Researcher: The target is the antibiotic biosynthesis monooxygenase from the Terrabacteria group: MEKFGLIGRLIAVPGKRDELAALLLDAAAAAESFDGCELYAVHVADDDPDGVWVTEVWRDAAAHQASLQLESTKAMIARGRALIAGFGESRKLRTLGGKGLS

The starting antibody Fv, numbered sequentially along each chain, is: VH: EVQLVQSGAEVKKPGASVKVSCKASGYTFLDHAIHWVRQAPGQGLEWIGGIVPRSGSTKYRQKFQGRVTMTADTSTSTVYMELSSLRSEDTAVYYCARKSKYGSSTGSGLGLGVWGQGTLVTVSS VL: DVQVTQSPSSLSASVGDRVTITCRSSQDLESQLGIILLSWYLHKPGKAPQLLIYEASKRASGVPDRFSGSGSGTDFTLTISSLQPEDFATYYCMQNKDGLFTFGQGTKVEIK

The two are predicted to dock like this:
């Protein structure tokens, strides 16, 4: 069964990449309330000092949109506002499956 | 008051270089990228590139790659744009603009919310 | 490379008219956090451009209520609900995905 995938790069304020990554990891760890989220992985690359990459898999796009309305997500975005300088490459995906996915 | 004040008009011959300055005030200079946008006569707005003052990191539109250099002087809170190998089609008004960071209290999001007054560069034989 | 295309290229309207300008993007401009990477600018001869709308629909500080923005995905609209004499200008949309900025070709609004 196809699921809704996202991959994208958040551009951190210079010098704040690791702090942004930590914030996203904290949000993901608290995400027992991420109904419909199957995967949320936060990445950094050694050759990308300002980018935090996130890969996500959701039951469907509606589950992802609902997550953006959660108070916990809004609190994370409010804390993250000072850390985010922009948004880079991103894709909405039809996730077809794979090892580690149900 | 957040301000960007640019250097004065320039007249140049083809093949020369021009260096336009953009002095920032009223905010934390290192926290905001500065972008350069131009408008040639009869044309629309054209993005040239931008610089992150904290790191000196730059990004340029491909068309200008190799001809444009942007630098920042943190001691004077000033950004410079140098355009070399000038051609008549480089005649334009050149603007610097500050990119807001997400979460800024200024109400401009990630747009270009503060602009310099513009610098006319005329390239004529 | 993300392209943005405006329509119309120009229009004429009277004071008090409702004016609508469209901007179409070659790619979806929604970020992973739901932030839309499209903004609108006003530019008058002899003056610096002025930010009107950011994130597709949010009015910049000091911008009158008659200006509003809407849209998502690839299709966006700027509306001036009641055109005023000072609104004679050229309007540009701009996208900023991937740290690259692209302006539309502009829409010139002329007062009849």
């Amino acid at each position: 069964m196809e699921k809704f995938g996202l991959i994208g790069r958040l551009i951190a304020v210079p010098g704040k990449r690791d702090e942004l990554a930590a914030l996203l990891l904290d949000a993901a760890a608290a995400a027992e309330s991420f109904d419909g989220c199957e995967l949320y992985a936060v990445h950094v690359a050694d050759d990308d000092p300002d980018g935090v990459w996130v890969t996500e898999v959701w039951r469907d796009a509606a589950a992802h949109q609902a997550s953006l309305q959660l108070e916990s997500t809004k609190a994370m975005i409010a804390r993250g506002r000072a850390l985010i300088a922009g948004f880079g490459e991103s894709r909405k995906l039809r996730t077809l499956g794979g090892k580690g996915l149900s | 008051e957040v301000q960007l004040v640019q250097s004065g008009a320039e007249v140049k011959k083809p093949g020369a270089s021009v260096k336009v300055s953009c002095k920032a005030s009223g905010y934390t200079f290192l926290d905001h990228a500065i972008h350069w946008v131009r408008q040639a006569p009869g044309q629309g707005l054209e993005w040239i590139g931008g610089i992150v003052p904290r790191s000196g990191s730059t990004k340029y539109r491909q068309k200008f790659q190799g001809r444009v250099t942007m630098t920042a002087d943190t001691s004077t809170s000033t950004v410079y744009m140098e355009l070399s190998s000038l051609r008549s089609e480089d005649t334009a008004v050149y603007y610097c603009a500050r990119k807001s960071k997400y979460g800024s209290s200024t109400g401009s999001g990630l747009g270009l919310g503060v602009w310099g007054q513009g610098t006319l560069v005329t390239v004529s034989s | 490379d993300v392209q943005v295309t405006q329509s119309p290229s120009s229009l004429s309207a009277s004071v008090g008219d409702r004016v609508t300008i469209t901007c179409r993007s070659s790619q979806d401009l929604e970020s992973q956090l739901g932030i839309i990477l499209l903004s609108w600018y006003l530019h008058k001869p002899g003056k610096a451009p002025q930010l009107l709308i950011y994130e597709a629909s949010k009015r910049a500080s000091g911008v009158p209520d008659r200006f509003s923005g809407s849209g998502s995905g690839t299709d966006f609209t700027l509306t001036i609900s009641s055109l005023q004499p000072e609104d004679f200008a050229t309007y540009y949309c701009m996208q900023n995905k991937d740290g690259l900025f692209t302006f539309g070709q502009g829409t010139k609004v002329e007062i009849k």

Modeller: All structures and binding changes here are computed predictions rather than laboratory measurements.

Researcher: What happens in the first round, with VL G34E?

Modeller: Computed binding goes down. Gly34, in CDR-L1, just grazes the target's Leu68, and the glutamate has no reliably predicted position. A charged side chain may be unwelcome beside that leucine, or the loop may need glycine's flexibility. The start remains the working design.

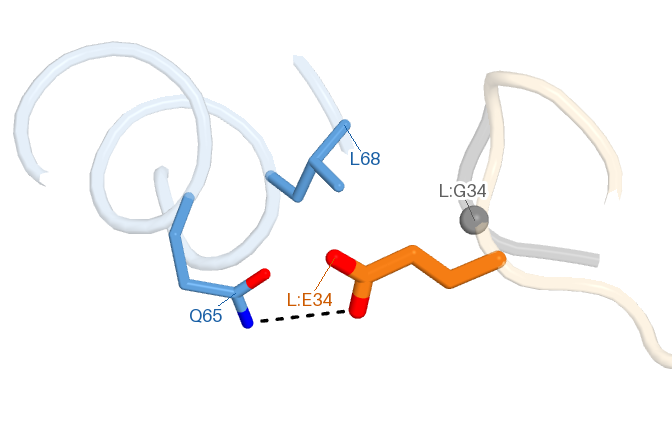
VL G34E is shown near target Gln65 and Leu68, with the old side chain gray, the new one orange and target residues blue. Dashes in these pictures mark polar contacts in a single prediction; the discussion ignores those that don't recur across predictions.

Researcher: What about VH K101Y, in CDR-H3?

Modeller: Computed binding goes up, and the substitution is kept. The lysine only brushes the target's Val13, Ile84 and Ala85, whereas tyrosine rests against Val13 and Ala85. This nonpolar patch probably prefers a hydrophobic surface to a flexible, charged chain.

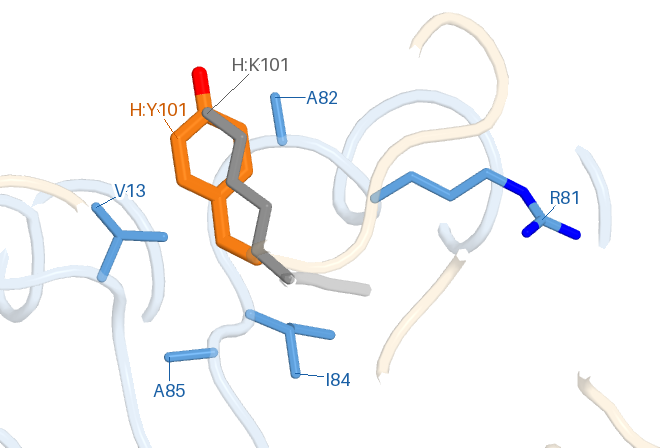
VH K101Y is shown with target Val13, Ile84 and Ala85.

Researcher: And VH Y101L together with VL L37I?

Modeller: Computed binding holds steady, so neither is kept. Leucine covers the same target residues, Val13 and Ala85, while the CDR-L1 isoleucine preserves the contact with target Phe87, which VH Tyr102 now also meets. VH position 101 seems to need hydrophobic bulk more than a ring, although paired substitutions could mask each other.

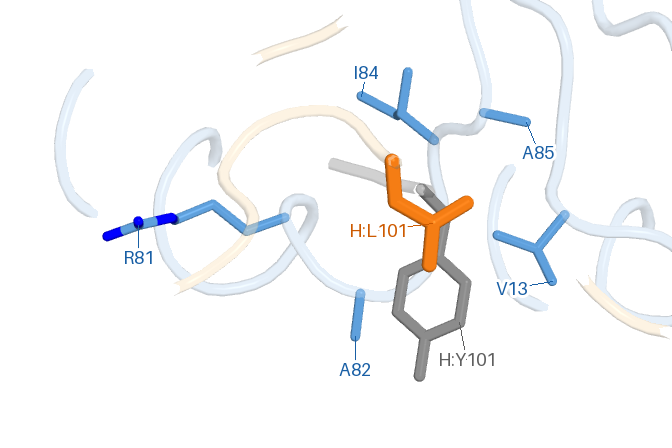
VH Y101L appears beside target Val13, Ile84 and Ala85.

Researcher: How does the neighbouring VH Y102L fare?

Modeller: It raises computed binding and joins the working design. Tyrosine lies against the target's Arg81 and Ile84, hydrogen bonding to Arg81 and, backbone to backbone, to Ala82 and Ile84. Leucine gives up the Ala82 bond, retains the Ile84 bond and the packing, bonds to Arg81 through its own backbone, and reaches Phe87. It may fit this hydrophobic corner more snugly. Elsewhere, VL Asp98 gains a hydrogen bond to the backbone of target Ser90.

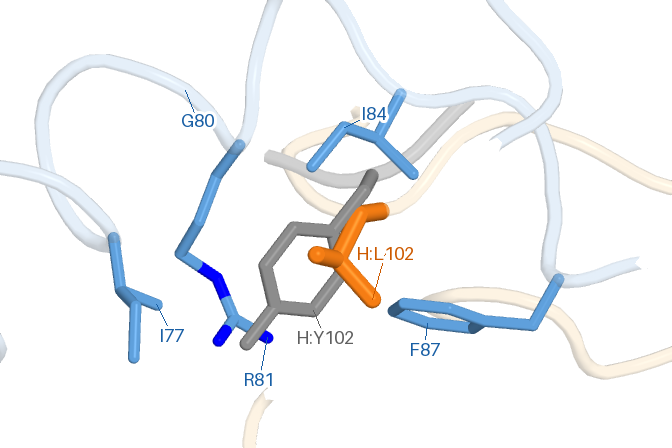
VH Y102L is shown among target Ile77, Arg81, Ile84 and Phe87.

Researcher: What comes of VL K58S/G99N?

Modeller: Computed binding is about the same, and the pair is left out. In CDR-L2, serine removes a positive charge near the target's Arg81 but makes no lasting contact. In CDR-L3, where glycine only skims target Phe87, asparagine forms a backbone hydrogen bond with it and leans on Ile11. Both changes look helpful, so the contacts don't explain the result.

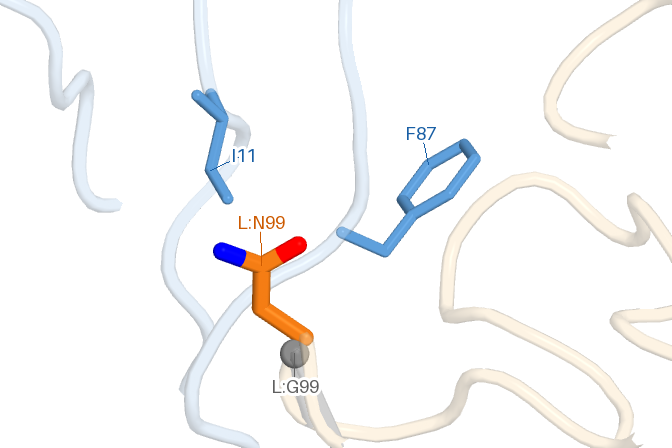
VL G99N appears with target Ile11 and Phe87.

Researcher: Back in CDR-H3, what does VH L102I do?

Modeller: Computed binding drops, so Leu102 stays. Isoleucine still meets the target's Arg81, Ile84 and Phe87, but its backbone no longer hydrogen bonds to Arg81. Branching next to the backbone may shift the loop, and a new contact between VL Gln32 and target Gly8 apparently doesn't compensate.

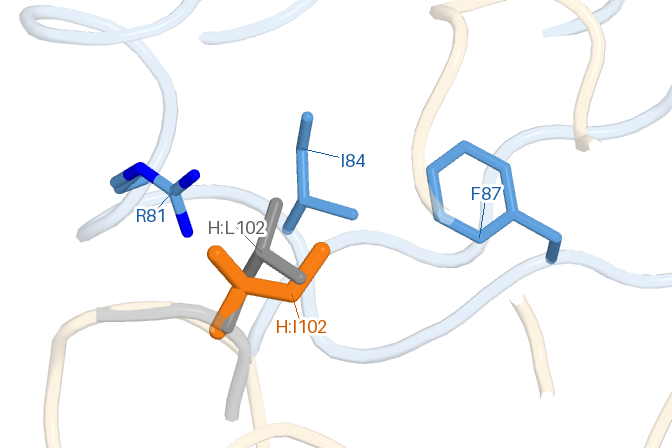
VH L102I is shown against target Arg81, Ile84 and Phe87.

Researcher: How about VL L33Y, in CDR-L1?

Modeller: That lowers computed binding and is set aside. Leucine sits against the target's Leu10 and Phe87. Tyrosine keeps Leu10, trades Phe87 for Ile77 and hydrogen bonds to target Tyr40, while VL Gln32 gains a bond to target Glu56. Those bonds may not repay the cost of fitting a hydroxyl into a largely nonpolar pocket.

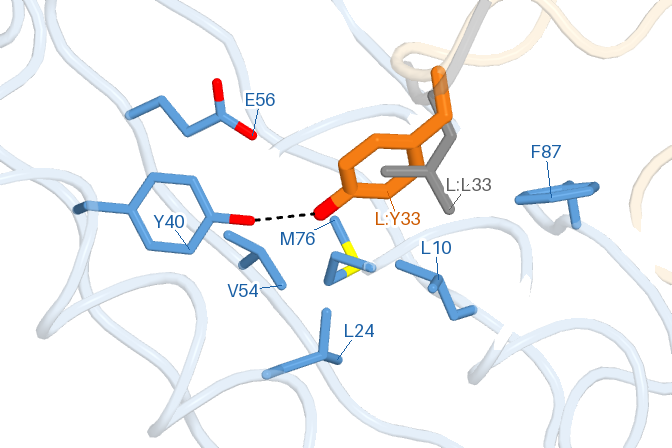
VL L33Y is shown with target Leu10, Tyr40, Glu56 and Phe87.

Researcher: And the round with VL L33Q/G34T?

Modeller: Computed binding falls, so neither carries forward. Glutamine still contacts the target's Leu10 and Phe87, and threonine, like glycine, hardly reaches Leu68. VL Asp28 loses its salt bridge to target Lys92, and VL Asp98 its bond to Ser90, though VH Arg54 and Ser55 pick up target Gly15 and Pro49. A polar amide among hydrophobic residues is a plausible cause, but the two substitutions can't be separated.

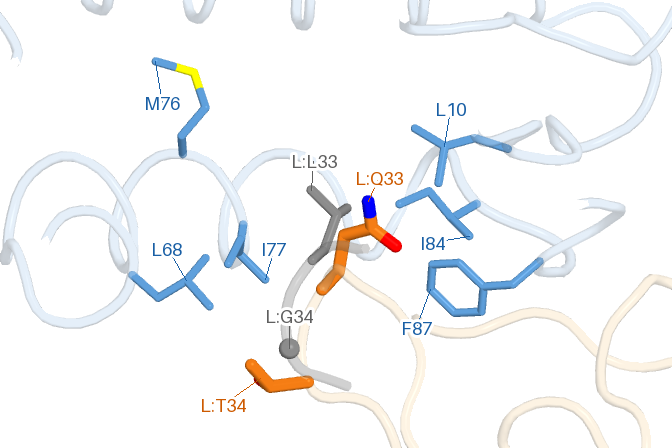
VL L33Q/G34T appears near target Leu10, Leu68 and Phe87.

Researcher: What does VH D31I do in CDR-H1?

Modeller: It leaves computed binding essentially unchanged, and Asp31 stays. Aspartate has only a glancing contact with the target's Pro14, while isoleucine settles onto Val13 and Pro14. The extra hydrophobic contact brings no evident benefit.

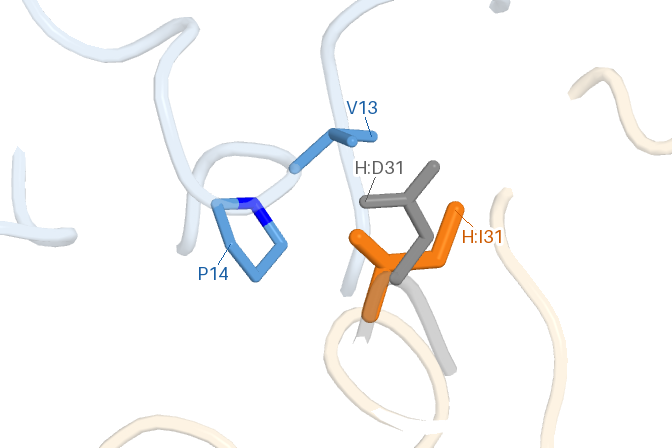
VH D31I is shown beside target Val13 and Pro14.

Researcher: What about VH G103P, in CDR-H3?

Modeller: Computed binding goes down, so glycine is retained. Its backbone hydrogen bonds to that of the target's Arg81. Proline, which has no amide hydrogen, merely rests against that residue. Losing the bond, or stiffening the loop, probably outweighs the new hydrogen bonds from VL Gln32 to target Glu56 and from VL Asp98 to target Gly88.

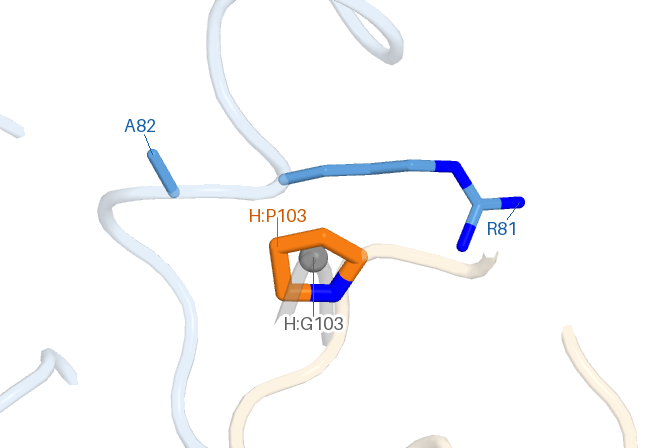
VH G103P appears next to target Arg81 and Ala82.

Researcher: How does VL L33F compare with the working design?

Modeller: Computed binding comes out level, and Leu33 stays. Phenylalanine keeps the target's Leu10 and exchanges Phe87 for Leu24, Val54 and Ile77, while VL Gln32 gains hydrogen bonds to target Gly8, Val54 and Glu56. A ring seems to be tolerated, which points to the hydroxyl as tyrosine's likely problem.

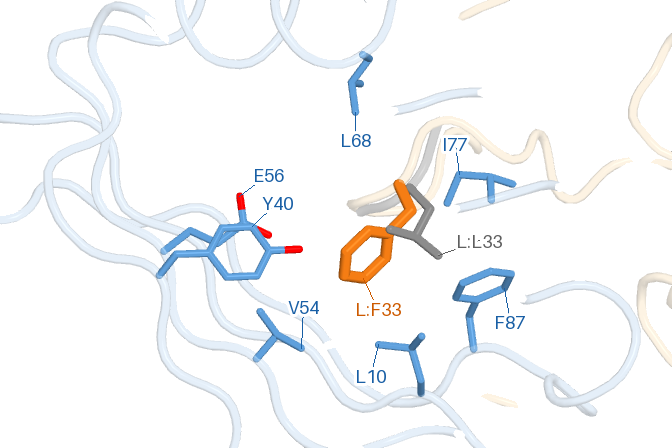
VL L33F is shown among target Leu10, Val54, Ile77 and Phe87.

Researcher: And VL N96M, in CDR-L3?

Modeller: There is no real change in computed binding, so it isn't kept. Both side chains only skim the target's Phe87. Contacts appear elsewhere, including a salt bridge between VH Lys59 and target Glu89, without a net gain.

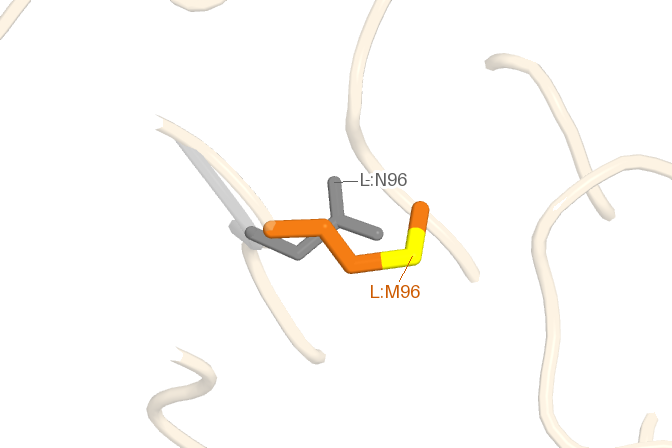
VL N96M is shown with no target residue close enough to draw.

Researcher: What happens with VL E30N?

Modeller: Computed binding stays about where it is, and Glu30 remains. This CDR-L1 glutamate hydrogen bonds to the target's Gln65, whereas asparagine finds no stable partner. The bond from VL Asp98 to target Ser90 also disappears, suggesting that neither bond contributes much.

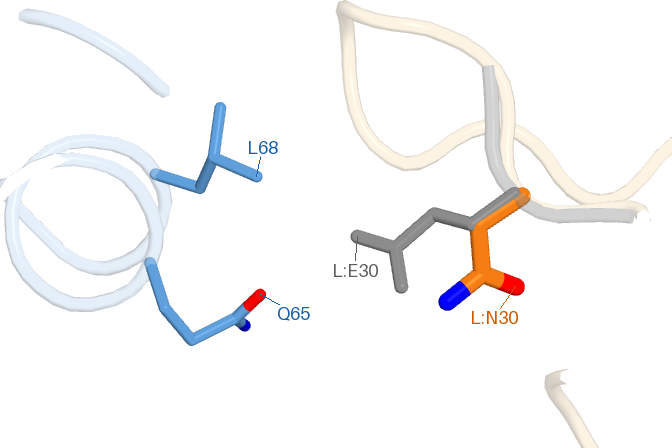
VL E30N appears near target Gln65 and Leu68.

Researcher: What does VL L33T give?

Modeller: Computed binding goes down sharply, and the working design keeps leucine. Threonine still meets the target's Phe87 but loses Leu10. Being short and polar, it probably leaves the hydrophobic pocket underfilled. New contacts from VH Arg54 to target Gly15 and from VL Gln32 to the backbone of target Arg9 don't make up for it.

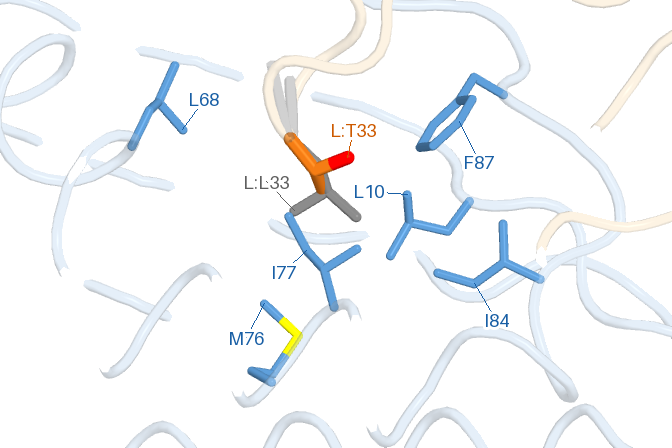
VL L33T is shown with target Leu10, Ile77 and Phe87.

Researcher: How about VL G99E, in CDR-L3?

Modeller: Computed binding rises, and Glu99 enters the working design. In place of glycine's faint contact with the target's Phe87, glutamate lays its side chain against Ile11. That may help, but asparagine also reaches Ile11 and gives no gain when paired with VL K58S, so this contact is an incomplete explanation.

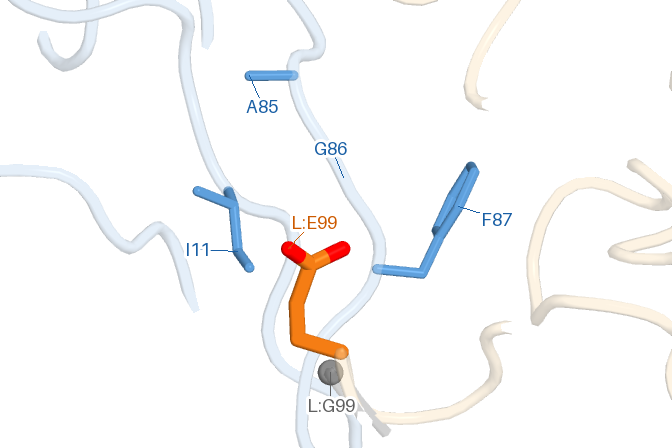
VL G99E appears beside target Ile11, Ala85, Gly86 and Phe87.

Researcher: And VH V52L/R54Y, in CDR-H2?

Modeller: The pair sends computed binding up, and both are kept. Leucine makes full contact with the target's Pro14, which valine only grazes, and tyrosine replaces arginine against the same proline. Aromatic rings often stack well on proline, so better coverage there is plausible, though neither substitution can be credited alone. Meanwhile VL Gln32 leaves target Leu10, meets Glu56 and hydrogen bonds to the backbones of Gly8 and Val54.

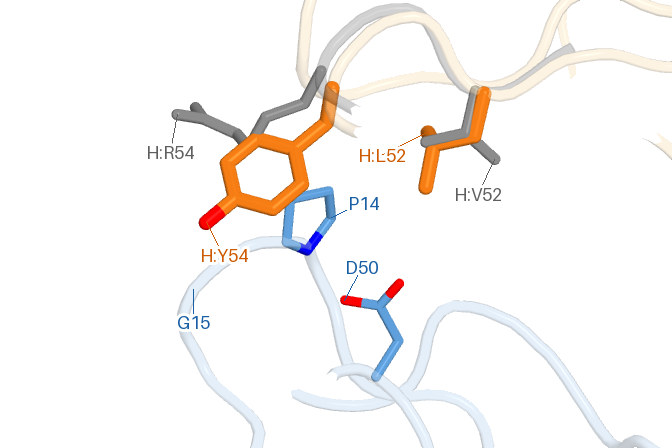
VH V52L/R54Y is shown with target Pro14, Gly15 and Asp50.

Researcher: Which design ranks highest overall?

Modeller: The one carrying VH V52L/R54Y/K101Y/Y102L and VL G99E, whose computed binding is far above the start's and whose interface is confidently predicted: VH: EVQLVQSGAEVKKPGASVKVSCKASGYTFLDHAIHWVRQAPGQGLEWIGGILPYSGSTKYRQKFQGRVTMTADTSTSTVYMELSSLRSEDTAVYYCARKSYLGSSTGSGLGLGVWGQGTLVTVSS VL: DVQVTQSPSSLSASVGDRVTITCRSSQDLESQLGIILLSWYLHKPGKAPQLLIYEASKRASGVPDRFSGSGSGTDFTLTISSLQPEDFATYYCMQNKDELFTFGQGTKVEIK

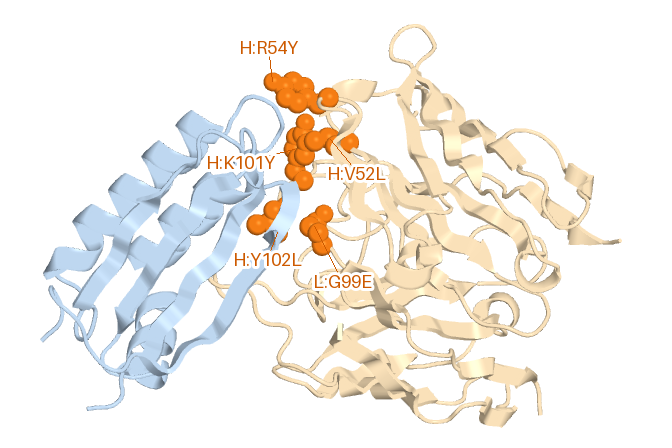
The whole final complex shows the target in pale blue and the binder in pale orange, with side chains that differ from the start as orange spheres.

Researcher: So what does this target want from a binder?

Modeller: The predictions favor hydrophobic cover around the target's Phe87, supplied by VH Leu102 and Leu110 and VL Leu33, Ile35 and Leu37. VL position 33 does best with leucine or phenylalanine, nonpolar and large enough to reach target Leu10, and VH 102 prefers leucine to tyrosine or isoleucine. Target Val13 suits tyrosine, or probably leucine, at VH 101, Pro14 suits VH Leu52 and Tyr54 together, and glutamate is favored at VL 99, beside Ile11.

Around this core, the modelled interface has hydrogen bonds to the target's backbone from VH Lys99, Leu102 and Gly103 and VL Gln32, Asp98 and Glu99. Salt bridges join VL Asp28 and Glu55 to target Lys92 and Arg81, though no round tests them directly. The predictions argue against polar side chains at VL 33, especially threonine, against glutamate at VL 34, and against proline at VH 103.